# Varying an antibody against the Barwin domain of pro-hevein

The starting design is an antibody Fv that sits with loops from both chains against the Barwin domain of pro-hevein, from Hevea brasiliensis.

Target: GSASNVLATYHLYNSQDHGWDLNAASAYCSTWDANKPYSWRSKYGWTAFCGPVGAHGQSSCGKCLSVTNTGTGAKTTVRIVDQCSNGGLDLDVNVFRQLDTDGKGYERGHITVNYQFVDCGD

Starting design: VH: QVQLVQSGAEVKKPGASVKVSCKASGYDLDLSVFHWVRQAPGQGLEWMGRIFVLLDDTKYAPRLQDRVTMTRDTSTSTVYMELSSLRSEDTAVYYCARFGMSMKDLGMYWGQGTTVTVSS VL: DVVMTQSPLSLPVTLGQPASISCKSSQSLVDSSGVDLLNWFQQRPGQSPRRLIYEGSNRDSGVPDRFSGSGSGTDFTLKISRVEAEDVGVYYCMQTDLPPYTFGQGTRLEIK

The predicted pose of the binder on its target:
């Protein structure tokens, strides 16, 4: 599935500093994914998911999205580790920064993205 | 409760510098953007610059960029604005204003203002 | 610099009646994501400013629904559907599209 023109905000997960530990980050998906191998947990940057296309909650935990900033064209792949209520994505701040190459999203707190569910390759 | 408390009023002579502090309480400083805005007596608002705390990223109004420096100290949850080579036209109330940037904190908060008077 | 022009500069209004304030920018405030980077602030007498509207039309948290923002590009409007005594103060628009960020001159709202 895919969605266009979706709100993306950012969240400070401190994933690297926490050793990519889903429990330390208080991520929703930690209930099911906390014991995944380090290589799985650290493969992609993290996001919360509550977008208009795709299941919300447990069934989307661990799935991957290809995310494109509609304003800048920047693209990256992320893993769903958390839930949100903004109707879109809540990206780890480092992922958000990668997508926000013109810097304007940081100041207003959000960007507009397209996303597509993709195979994580794991 | 989120609060911004600024340092007290200052009286300065022309050519001196002033450093105004803005201490935040009740939240994590890292996901914040702080703006500094001043208001001369009886006048409107003038944007001076902003600091994006997580990235230590600053932008200054070009008219002030050779005299203003904005810094942060995350260990004390405090941001600072320093204005050098003061002139009488720098007499104003100086405000810090903070924008929250996360889903958990989207609010905007202003400090109480710091009066800086520059007189010979 | 982007010039922000407000009108009127002085706005006497009868209590309970609507008020409307215009803000025009010297260039479009639409960013790369299609968002209008225009804010409205209220400064009550003796107080720090308070944000009312962000991104052209979104009310900030805790702002009564009698305040609304509209417009896009270069022309923006703040409306108060029914003015109350507590609405007395100076209202500013501010663009955050292109540094230096700039304010309009302010509109002084008074109850007549």
């Amino acid at each position: 599935g895919s969605a266009s023109n979706v709100l993306a905000t950012y969240h400070l997960y401190n994933s690297q500093d926490h050793g990519w530990d889903l429990n330390a980050a208080s991520a929703y998906c930690s209930t099911w994914d906390a014991n995944k191998p380090y290589s799985w947990r650290s493969k992609y940057g993290w996001t919360a998911f509550c977008g208009p296309v795709g299941a919300h909650g447990q069934s989307s935990c661990g799935k991957c999205l290809s995310v494109t900033n509609t304003g800048t064209g920047a693209k990256t792949t992320v893993r769903i580790v958390d839930q949100c209520s903004n109707g879109g994505l809540d990206l780890d701040v480092n992922v958000f920064r990668q997508l926000d190459t013109d810097g304007k999203g940081y100041e207003r707190g959000h960007i507009t993205v397209n996303y597509q569910f993709v195979d994580c390759g794991d | 409760q989120v609060q911004l408390v600024q340092s007290g009023a200052e009286v300065k002579k022309p050519g001196a510098s002033v450093k105004v502090s803005c201490k935040a309480s009740g939240y994590d400083l890292d996901l914040s953007v702080f703006h500094w805005v001043r208001q001369a007596p009886g006048q409107g608002l003038e944007w001076m610059g902003r600091i994006f705390v997580l990235l230590d990223d600053t932008k200054y109004a070009p008219r002030l960029q050779d005299r203003v420096t904005m810094t942060r100290d995350t260990s004390t949850s405090t941001v600072y604005m320093e204005l050098s080579s003061l002139r009488s036209e720098d007499t104003a109330v100086y405000y810090c204003a903070r924008f929250g940037m996360s889903m958990k904190d989207l609010g905007m908060y202003w400090g109480q203002g710091t009066t800086v008077t520059v007189s010979s | 610099d982007v010039v922000m022009t407000q009108s009127p500069l002085s706005l006497p209004v009868t209590l309970g009646q609507p008020a409307s304030i215009s803000c025009k920018s010297s260039q479009s405030l639409v960013d790369s994501s299609g968002v209008d980077l225009l804010n409205w602030f209220q400064q009550r007498p003796g107080q720090s400013p308070r944000r009312l509207i962000y991104e052209g039309s979104n009310r900030d948290s805790g702002v009564p629904d009698r305040f609304s923002g509209s417009g896009s590009g270069t022309d923006f409007t703040l409306k108060i559907s029914r003015v109350e005594a507590e609405d007395v103060g100076v209202y500013y628009c501010m663009q955050t599209d292109l540094p230096p960020y700039t304010f309009g001159q302010g509109t002084r709202l008074e109850i007549k």

Numbering is sequential along each chain, and residues without a heavy-chain or light-chain label belong to the target. The heavy chain lays hydrophobic side chains against Y10, L12 and Y106 and forms a salt bridge with E107. The light chain makes polar contacts with D102, K104, E107, R108 and H110.

The structures are computed, so every effect on binding is a prediction, not a measurement. Each trial mutates the baseline, the best design so far.

## Light-chain S to Q at position 33

This serine hydrogen-bonds to R108. What does a longer amide side chain do?

Prediction: The modelled interface improves greatly, and this becomes the baseline. Glutamine hydrogen-bonds to N69, T70 and the T112 backbone while resting against I111 and T112. Its reach probably lets it anchor the loop there.

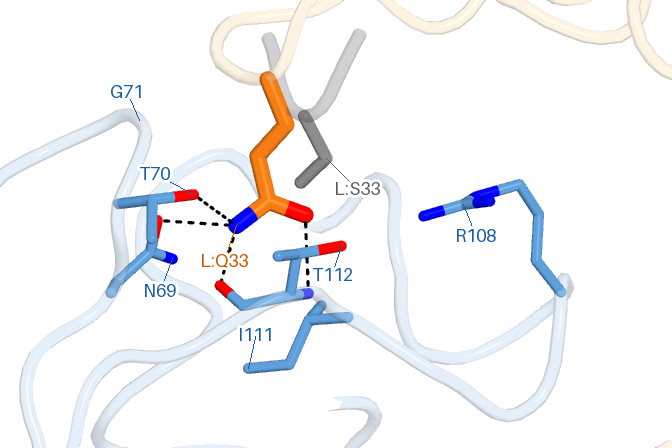
Light-chain S (gray) to Q (orange) at position 33, with target N69, T70, R108 and T112 (blue). These views use one predicted model apiece and draw its polar contacts as dashes; the text goes by what most predictions agree on, which may be fewer bonds.

## Heavy-chain M to V at position 103

Methionine lies against L7 and T9. How does the shorter valine fare?

Prediction: Predicted binding is essentially unchanged, and the baseline stays. Valine keeps only T9, suggesting that the L7 contact adds little.

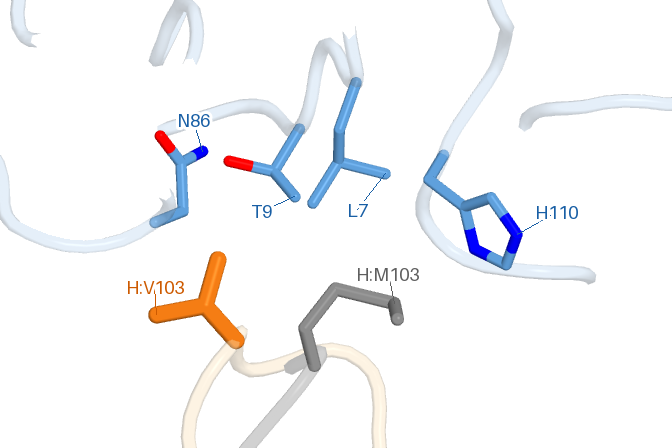
Heavy-chain M to V at position 103, with L7 and T9.

## Light-chain S to N at position 32

Serine touches G71 and hydrogen-bonds to D102 through both backbone and side chain. What happens with asparagine?

Prediction: The modelled interface deteriorates, so serine stays. Asparagine bonds to D102 and the G71 backbone, but its own backbone loses D102. The larger group may displace the loop.

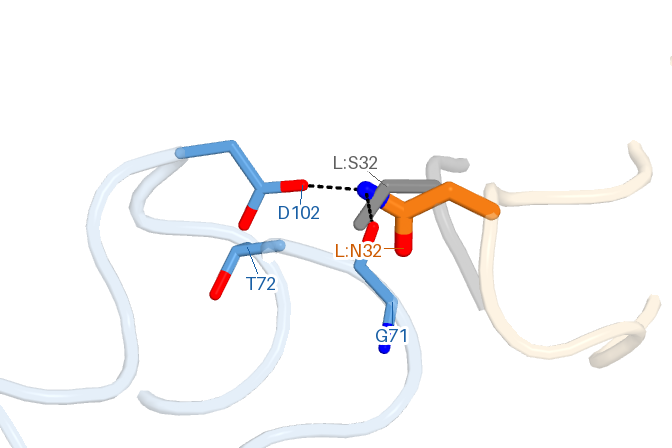
Light-chain S to N at position 32, with G71 and D102.

## Heavy-chain M to G at position 101

Methionine rests on Y10 and G109. What if its side chain goes?

Prediction: Predicted binding holds about level, and methionine is retained. Glycine's backbone hydrogen-bonds to Y10, perhaps offsetting the lost packing.

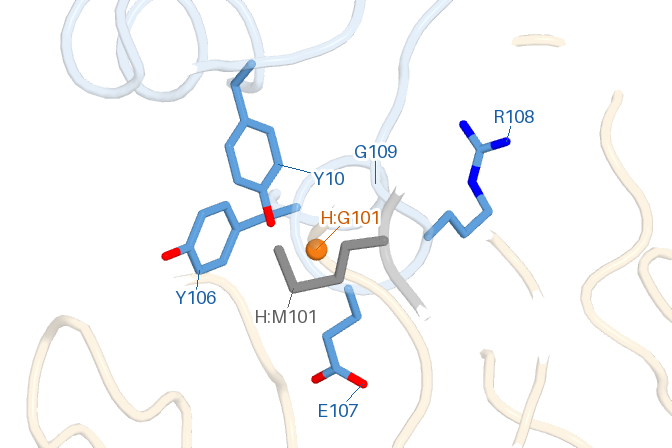
Heavy-chain M to G at position 101, with Y10 and G109.

## Heavy-chain R to K at position 50

Arginine lies against E107 in a salt bridge. Does the kind of positive group matter?

Prediction: The modelled interface is about as good, and arginine stays. Lysine keeps the salt bridge, so either charged group seems sufficient.

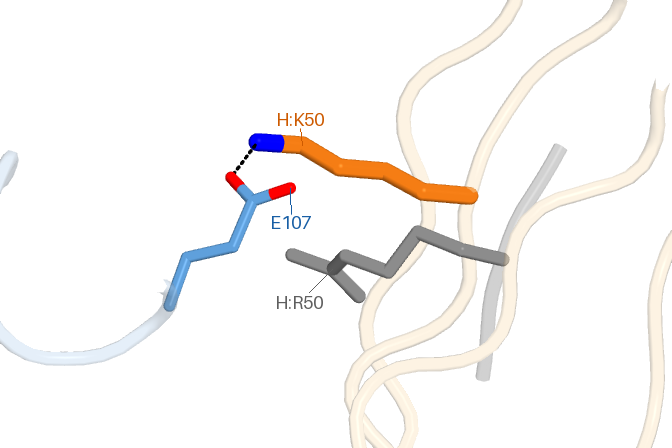
Heavy-chain R to K at position 50, with E107.

## Light-chain Q to D at position 33

Glutamine bonds to N69, T70 and T112. What does a shorter, acidic residue do?

Prediction: Predicted binding is sharply reduced, and glutamine stays. No reliable pose emerges, but aspartate plausibly lacks both the reach and the hydrogen-bond donor that this site favors.

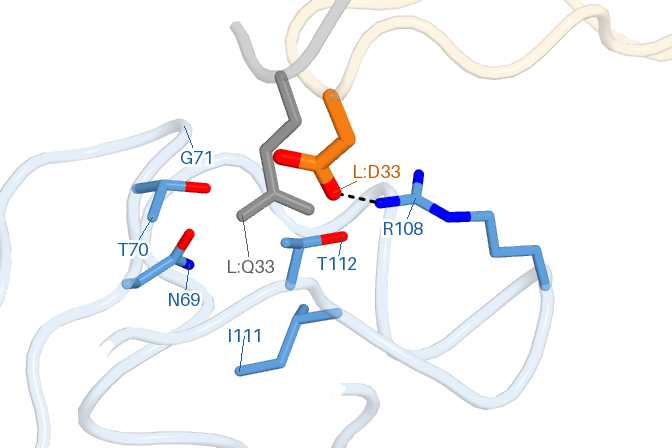
Light-chain Q to D at position 33, with N69, T70 and T112.

## Light-chain L to D at position 37

Leucine leans on K104 and R108. How does a negative charge fare beside them?

Prediction: The modelled interface deteriorates, so leucine remains. Aspartate forms a salt bridge with K104, but light-chain S32 loses its backbone bond to D102, and light-chain Q33 loses T70. The charge pair apparently cannot repay the lost packing and bonds.

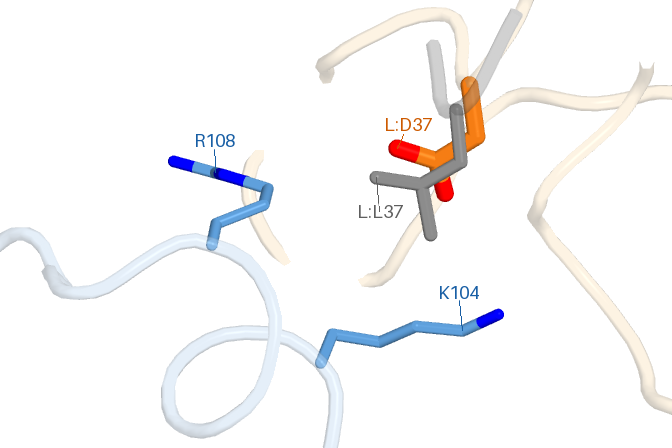
Light-chain L to D at position 37, with K104 and R108.

## Heavy-chain L to I at position 54

This leucine touches the target's L12. Does moving its branch point matter?

Prediction: Predicted binding hardly moves, and the baseline stands. Isoleucine, similarly hydrophobic, makes the same contact.

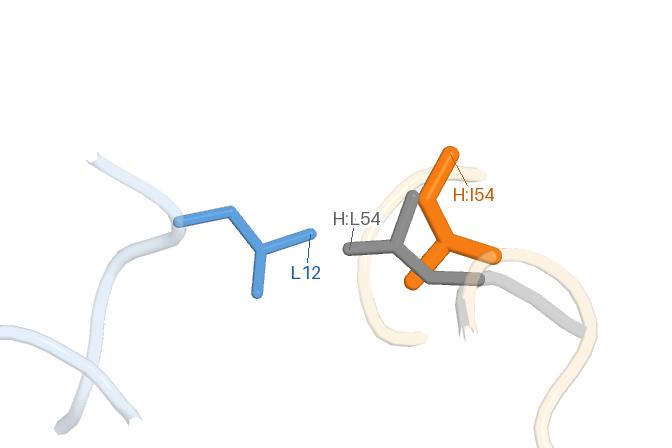
Heavy-chain L to I at position 54, with L12.

## Light-chain S to Y at position 32

Serine sits against G71 and bonds to D102. What if its hydroxyl is carried on an aromatic ring?

Prediction: The modelled interface deteriorates severely, and serine is kept. The antibody cannot be placed with confidence; the ring is probably too bulky here.

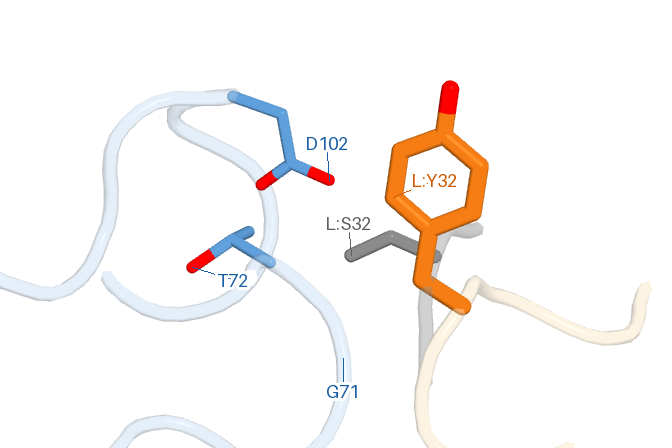
Light-chain S to Y at position 32, with G71, T72 and D102.

## Light-chain V to Q at position 35

Valine presses against R108. How does a longer, polar residue compare?

Prediction: Predicted binding is reduced, leaving valine in place. Glutamine only grazes R108, and new hydrogen bonds elsewhere apparently do not make up for the lost packing.

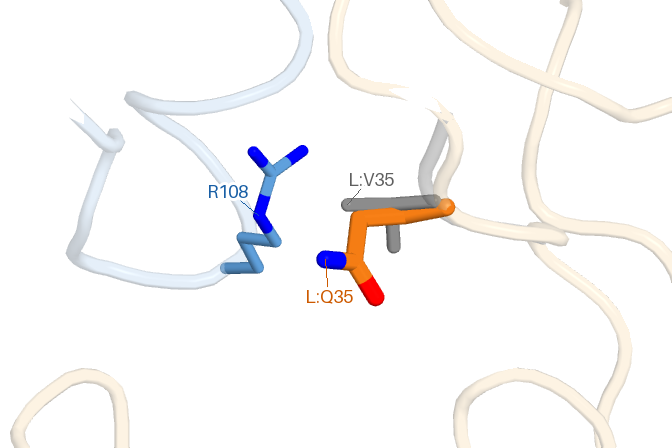
Light-chain V to Q at position 35, with R108.

## Heavy-chain M to I at position 103

Methionine contacts L7 and T9. What does a branched residue of similar size do?

Prediction: Predicted binding is much the same, so the baseline holds. Isoleucine keeps only L7, suggesting that the T9 contact is dispensable too.

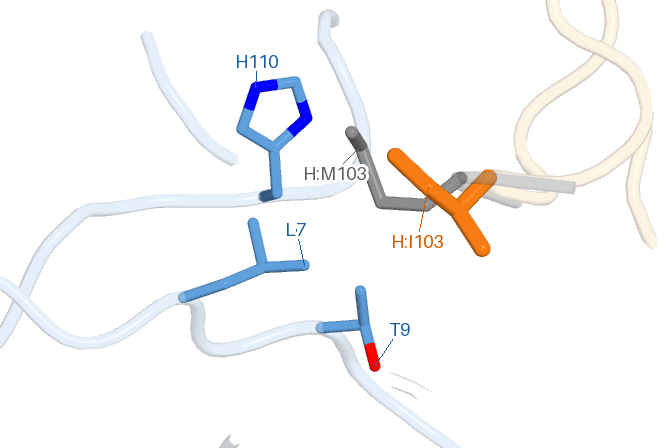
Heavy-chain M to I at position 103, with L7 and T9.

## Light-chain V to I at position 35

Valine meets R108. What difference does one extra carbon make?

Prediction: The modelled interface deteriorates, and valine stays. Isoleucine scarcely contacts R108, and light-chain S32 loses its backbone bond to D102. Taken with glutamine, this suggests a limit on size.

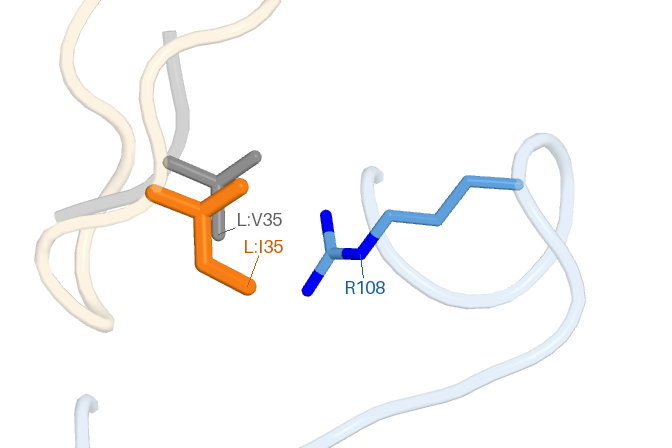
Light-chain V to I at position 35, with R108.

## Heavy-chain D to L at position 30

Aspartate has no lasting contact with the target. What follows from making it hydrophobic?

Prediction: Predicted binding is effectively unchanged, and the mutation is set aside. Leucine finds no steady partner either, which likely explains the indifference.

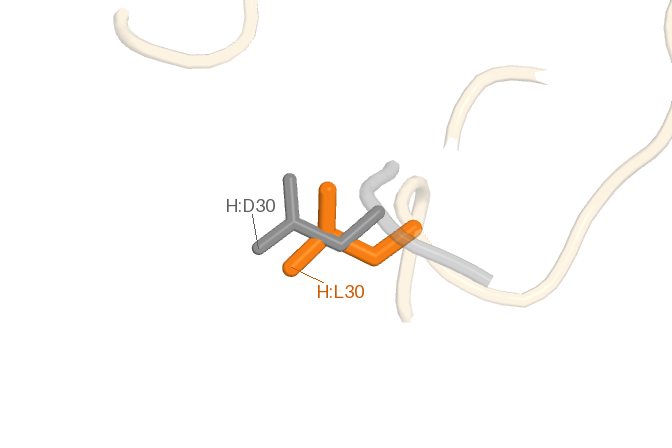
Heavy-chain D to L at position 30, with no target residue near enough to draw.

## Heavy-chain M to G at position 103

Methionine covers L7 and T9. What happens with no side chain at all?

Prediction: Predicted binding is improved, giving a new baseline. Glycine only brushes L7, T9 and N86, while heavy-chain D57 gains a hydrogen bond to Y106 and heavy-chain L55 meets L12. Glycine may let the loops settle in a way that methionine, valine and isoleucine do not.

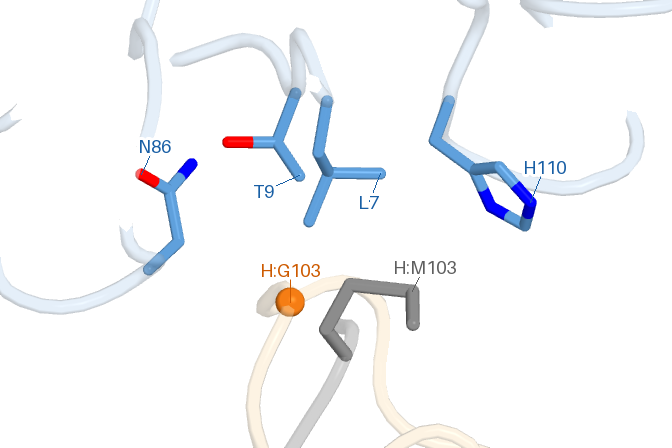
Heavy-chain M to G at position 103, with L7, T9 and N86.

## Light-chain Q to T at position 33

Glutamine now bonds to R108 as well as N69, T70 and T112. How does a compact, neutral hydrogen-bonding residue compare?

Prediction: Predicted binding is greatly reduced, so glutamine remains. No dependable pose is found. Threonine is uncharged yet fares like aspartate, which points to insufficient length.

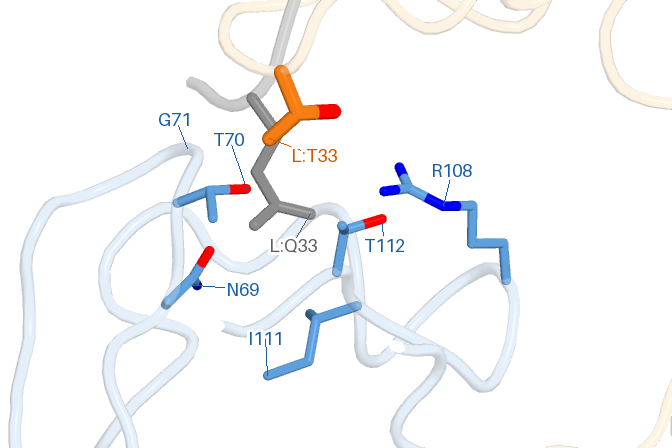
Light-chain Q to T at position 33, with N69, T70 and T112.

## Heavy-chain L to N at position 54

Leucine rests against L12. What does a polar residue of similar size do?

Prediction: The modelled interface improves, and the mutation joins the baseline. Asparagine hardly reaches L12, which heavy-chain L31 now contacts. The contacts do not clearly explain the gain; an amide may suit a partly exposed spot better than leucine or isoleucine.

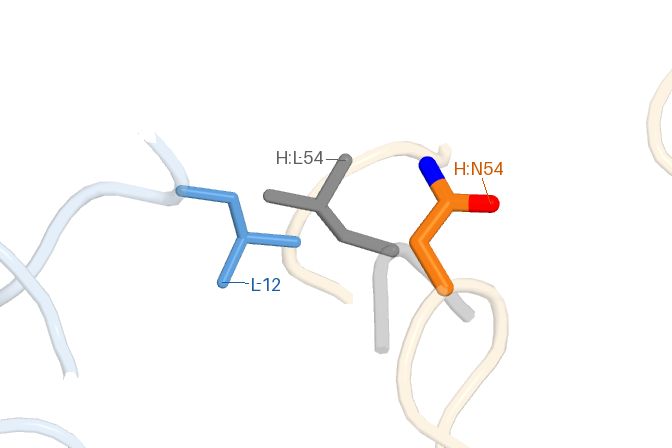
Heavy-chain L to N at position 54, with L12.

## Light-chain Q to S at position 33

Glutamine still bonds to N69, T70 and T112. With the heavy chain altered, how does the original serine fare?

Prediction: The modelled interface deteriorates steeply, and glutamine is retained. Serine merely skims N69, G71, T72 and R108, again suggesting that reach matters.

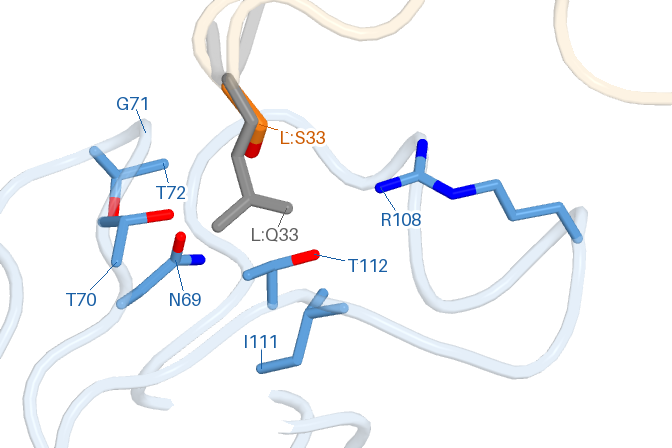
Light-chain Q to S at position 33, with N69, T70, R108 and T112.

## Heavy-chain L to Y at position 31

Leucine lies on Y10 and L12. What changes with a hydroxyl-bearing ring?

Prediction: Predicted binding stays roughly level, and leucine is kept. Tyrosine contacts H11 and L12, hydrogen-bonding to H11 and the L12 backbone. Leaving Y10 may cancel those gains.

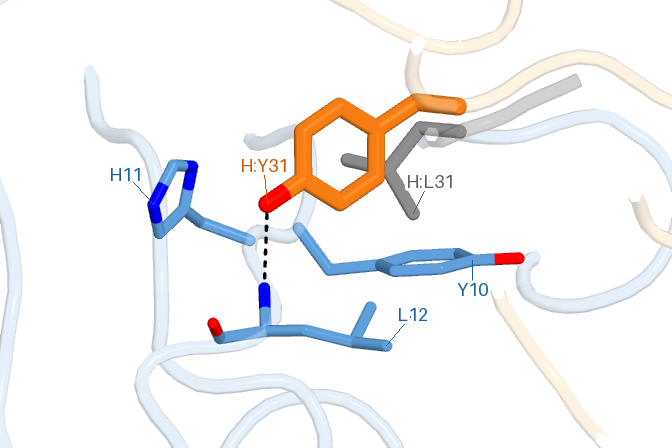
Heavy-chain L to Y at position 31, with Y10, H11 and L12.

## Light-chain S to T at position 32

Serine holds D102 through backbone and hydroxyl. What does an added methyl group do?

Prediction: Predicted binding is about unchanged, and serine stays. Threonine preserves those bonds and nestles against T72 and D102. A small hydroxyl residue seems to fit where asparagine and tyrosine do not.

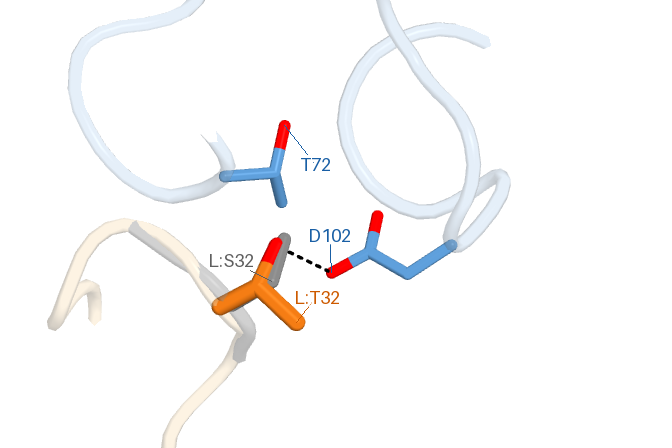
Light-chain S to T at position 32, with T72 and D102.

## The overall best design

The best design carries light-chain S to Q at position 33, heavy-chain M to G at position 103 and heavy-chain L to N at position 54. Its predicted binding is greatly improved over the start, and its interface is modelled with confidence.

Final design: VH: QVQLVQSGAEVKKPGASVKVSCKASGYDLDLSVFHWVRQAPGQGLEWMGRIFVNLDDTKYAPRLQDRVTMTRDTSTSTVYMELSSLRSEDTAVYYCARFGMSGKDLGMYWGQGTTVTVSS VL: DVVMTQSPLSLPVTLGQPASISCKSSQSLVDSQGVDLLNWFQQRPGQSPRRLIYEGSNRDSGVPDRFSGSGSGTDFTLKISRVEAEDVGVYYCMQTDLPPYTFGQGTRLEIK

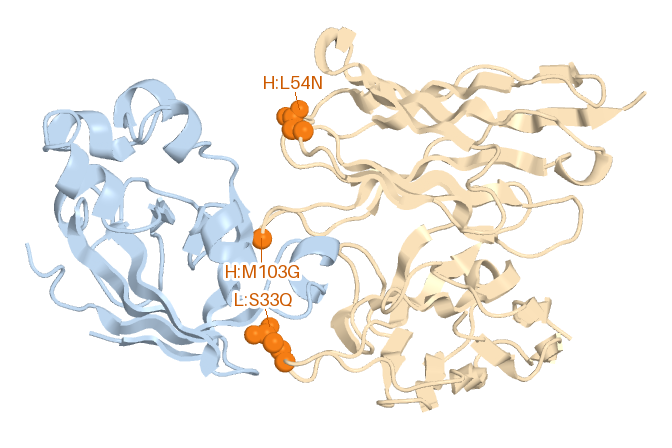
The final complex, with the target pale blue, the binder pale orange and the mutated side chains as orange spheres.

## What this target wants

Above all, the predictions favor glutamine at light-chain position 33, reaching N69, T70 and T112. Nearby on the light chain, they favor serine or threonine at 32 for D102, compact valine at 35 against R108, and leucine over aspartate at 37 against K104.

On the heavy chain, they favor glycine at 103 and asparagine at 54 over the hydrophobic residues tried. Either arginine or lysine at 50 pairs with E107, while 30, 31 and 101 tolerate the mutations tested. Heavy-chain F52, L55 and D57 meet Y106, and light-chain D31, E55 and D97 pair with R108 or K104, though no trial varies them.

The changes to avoid, by these predictions, cluster in the light chain's first binding loop: shortening 33, enlarging 32 beyond threonine, enlarging 35, or trading packing for a negative charge at 37.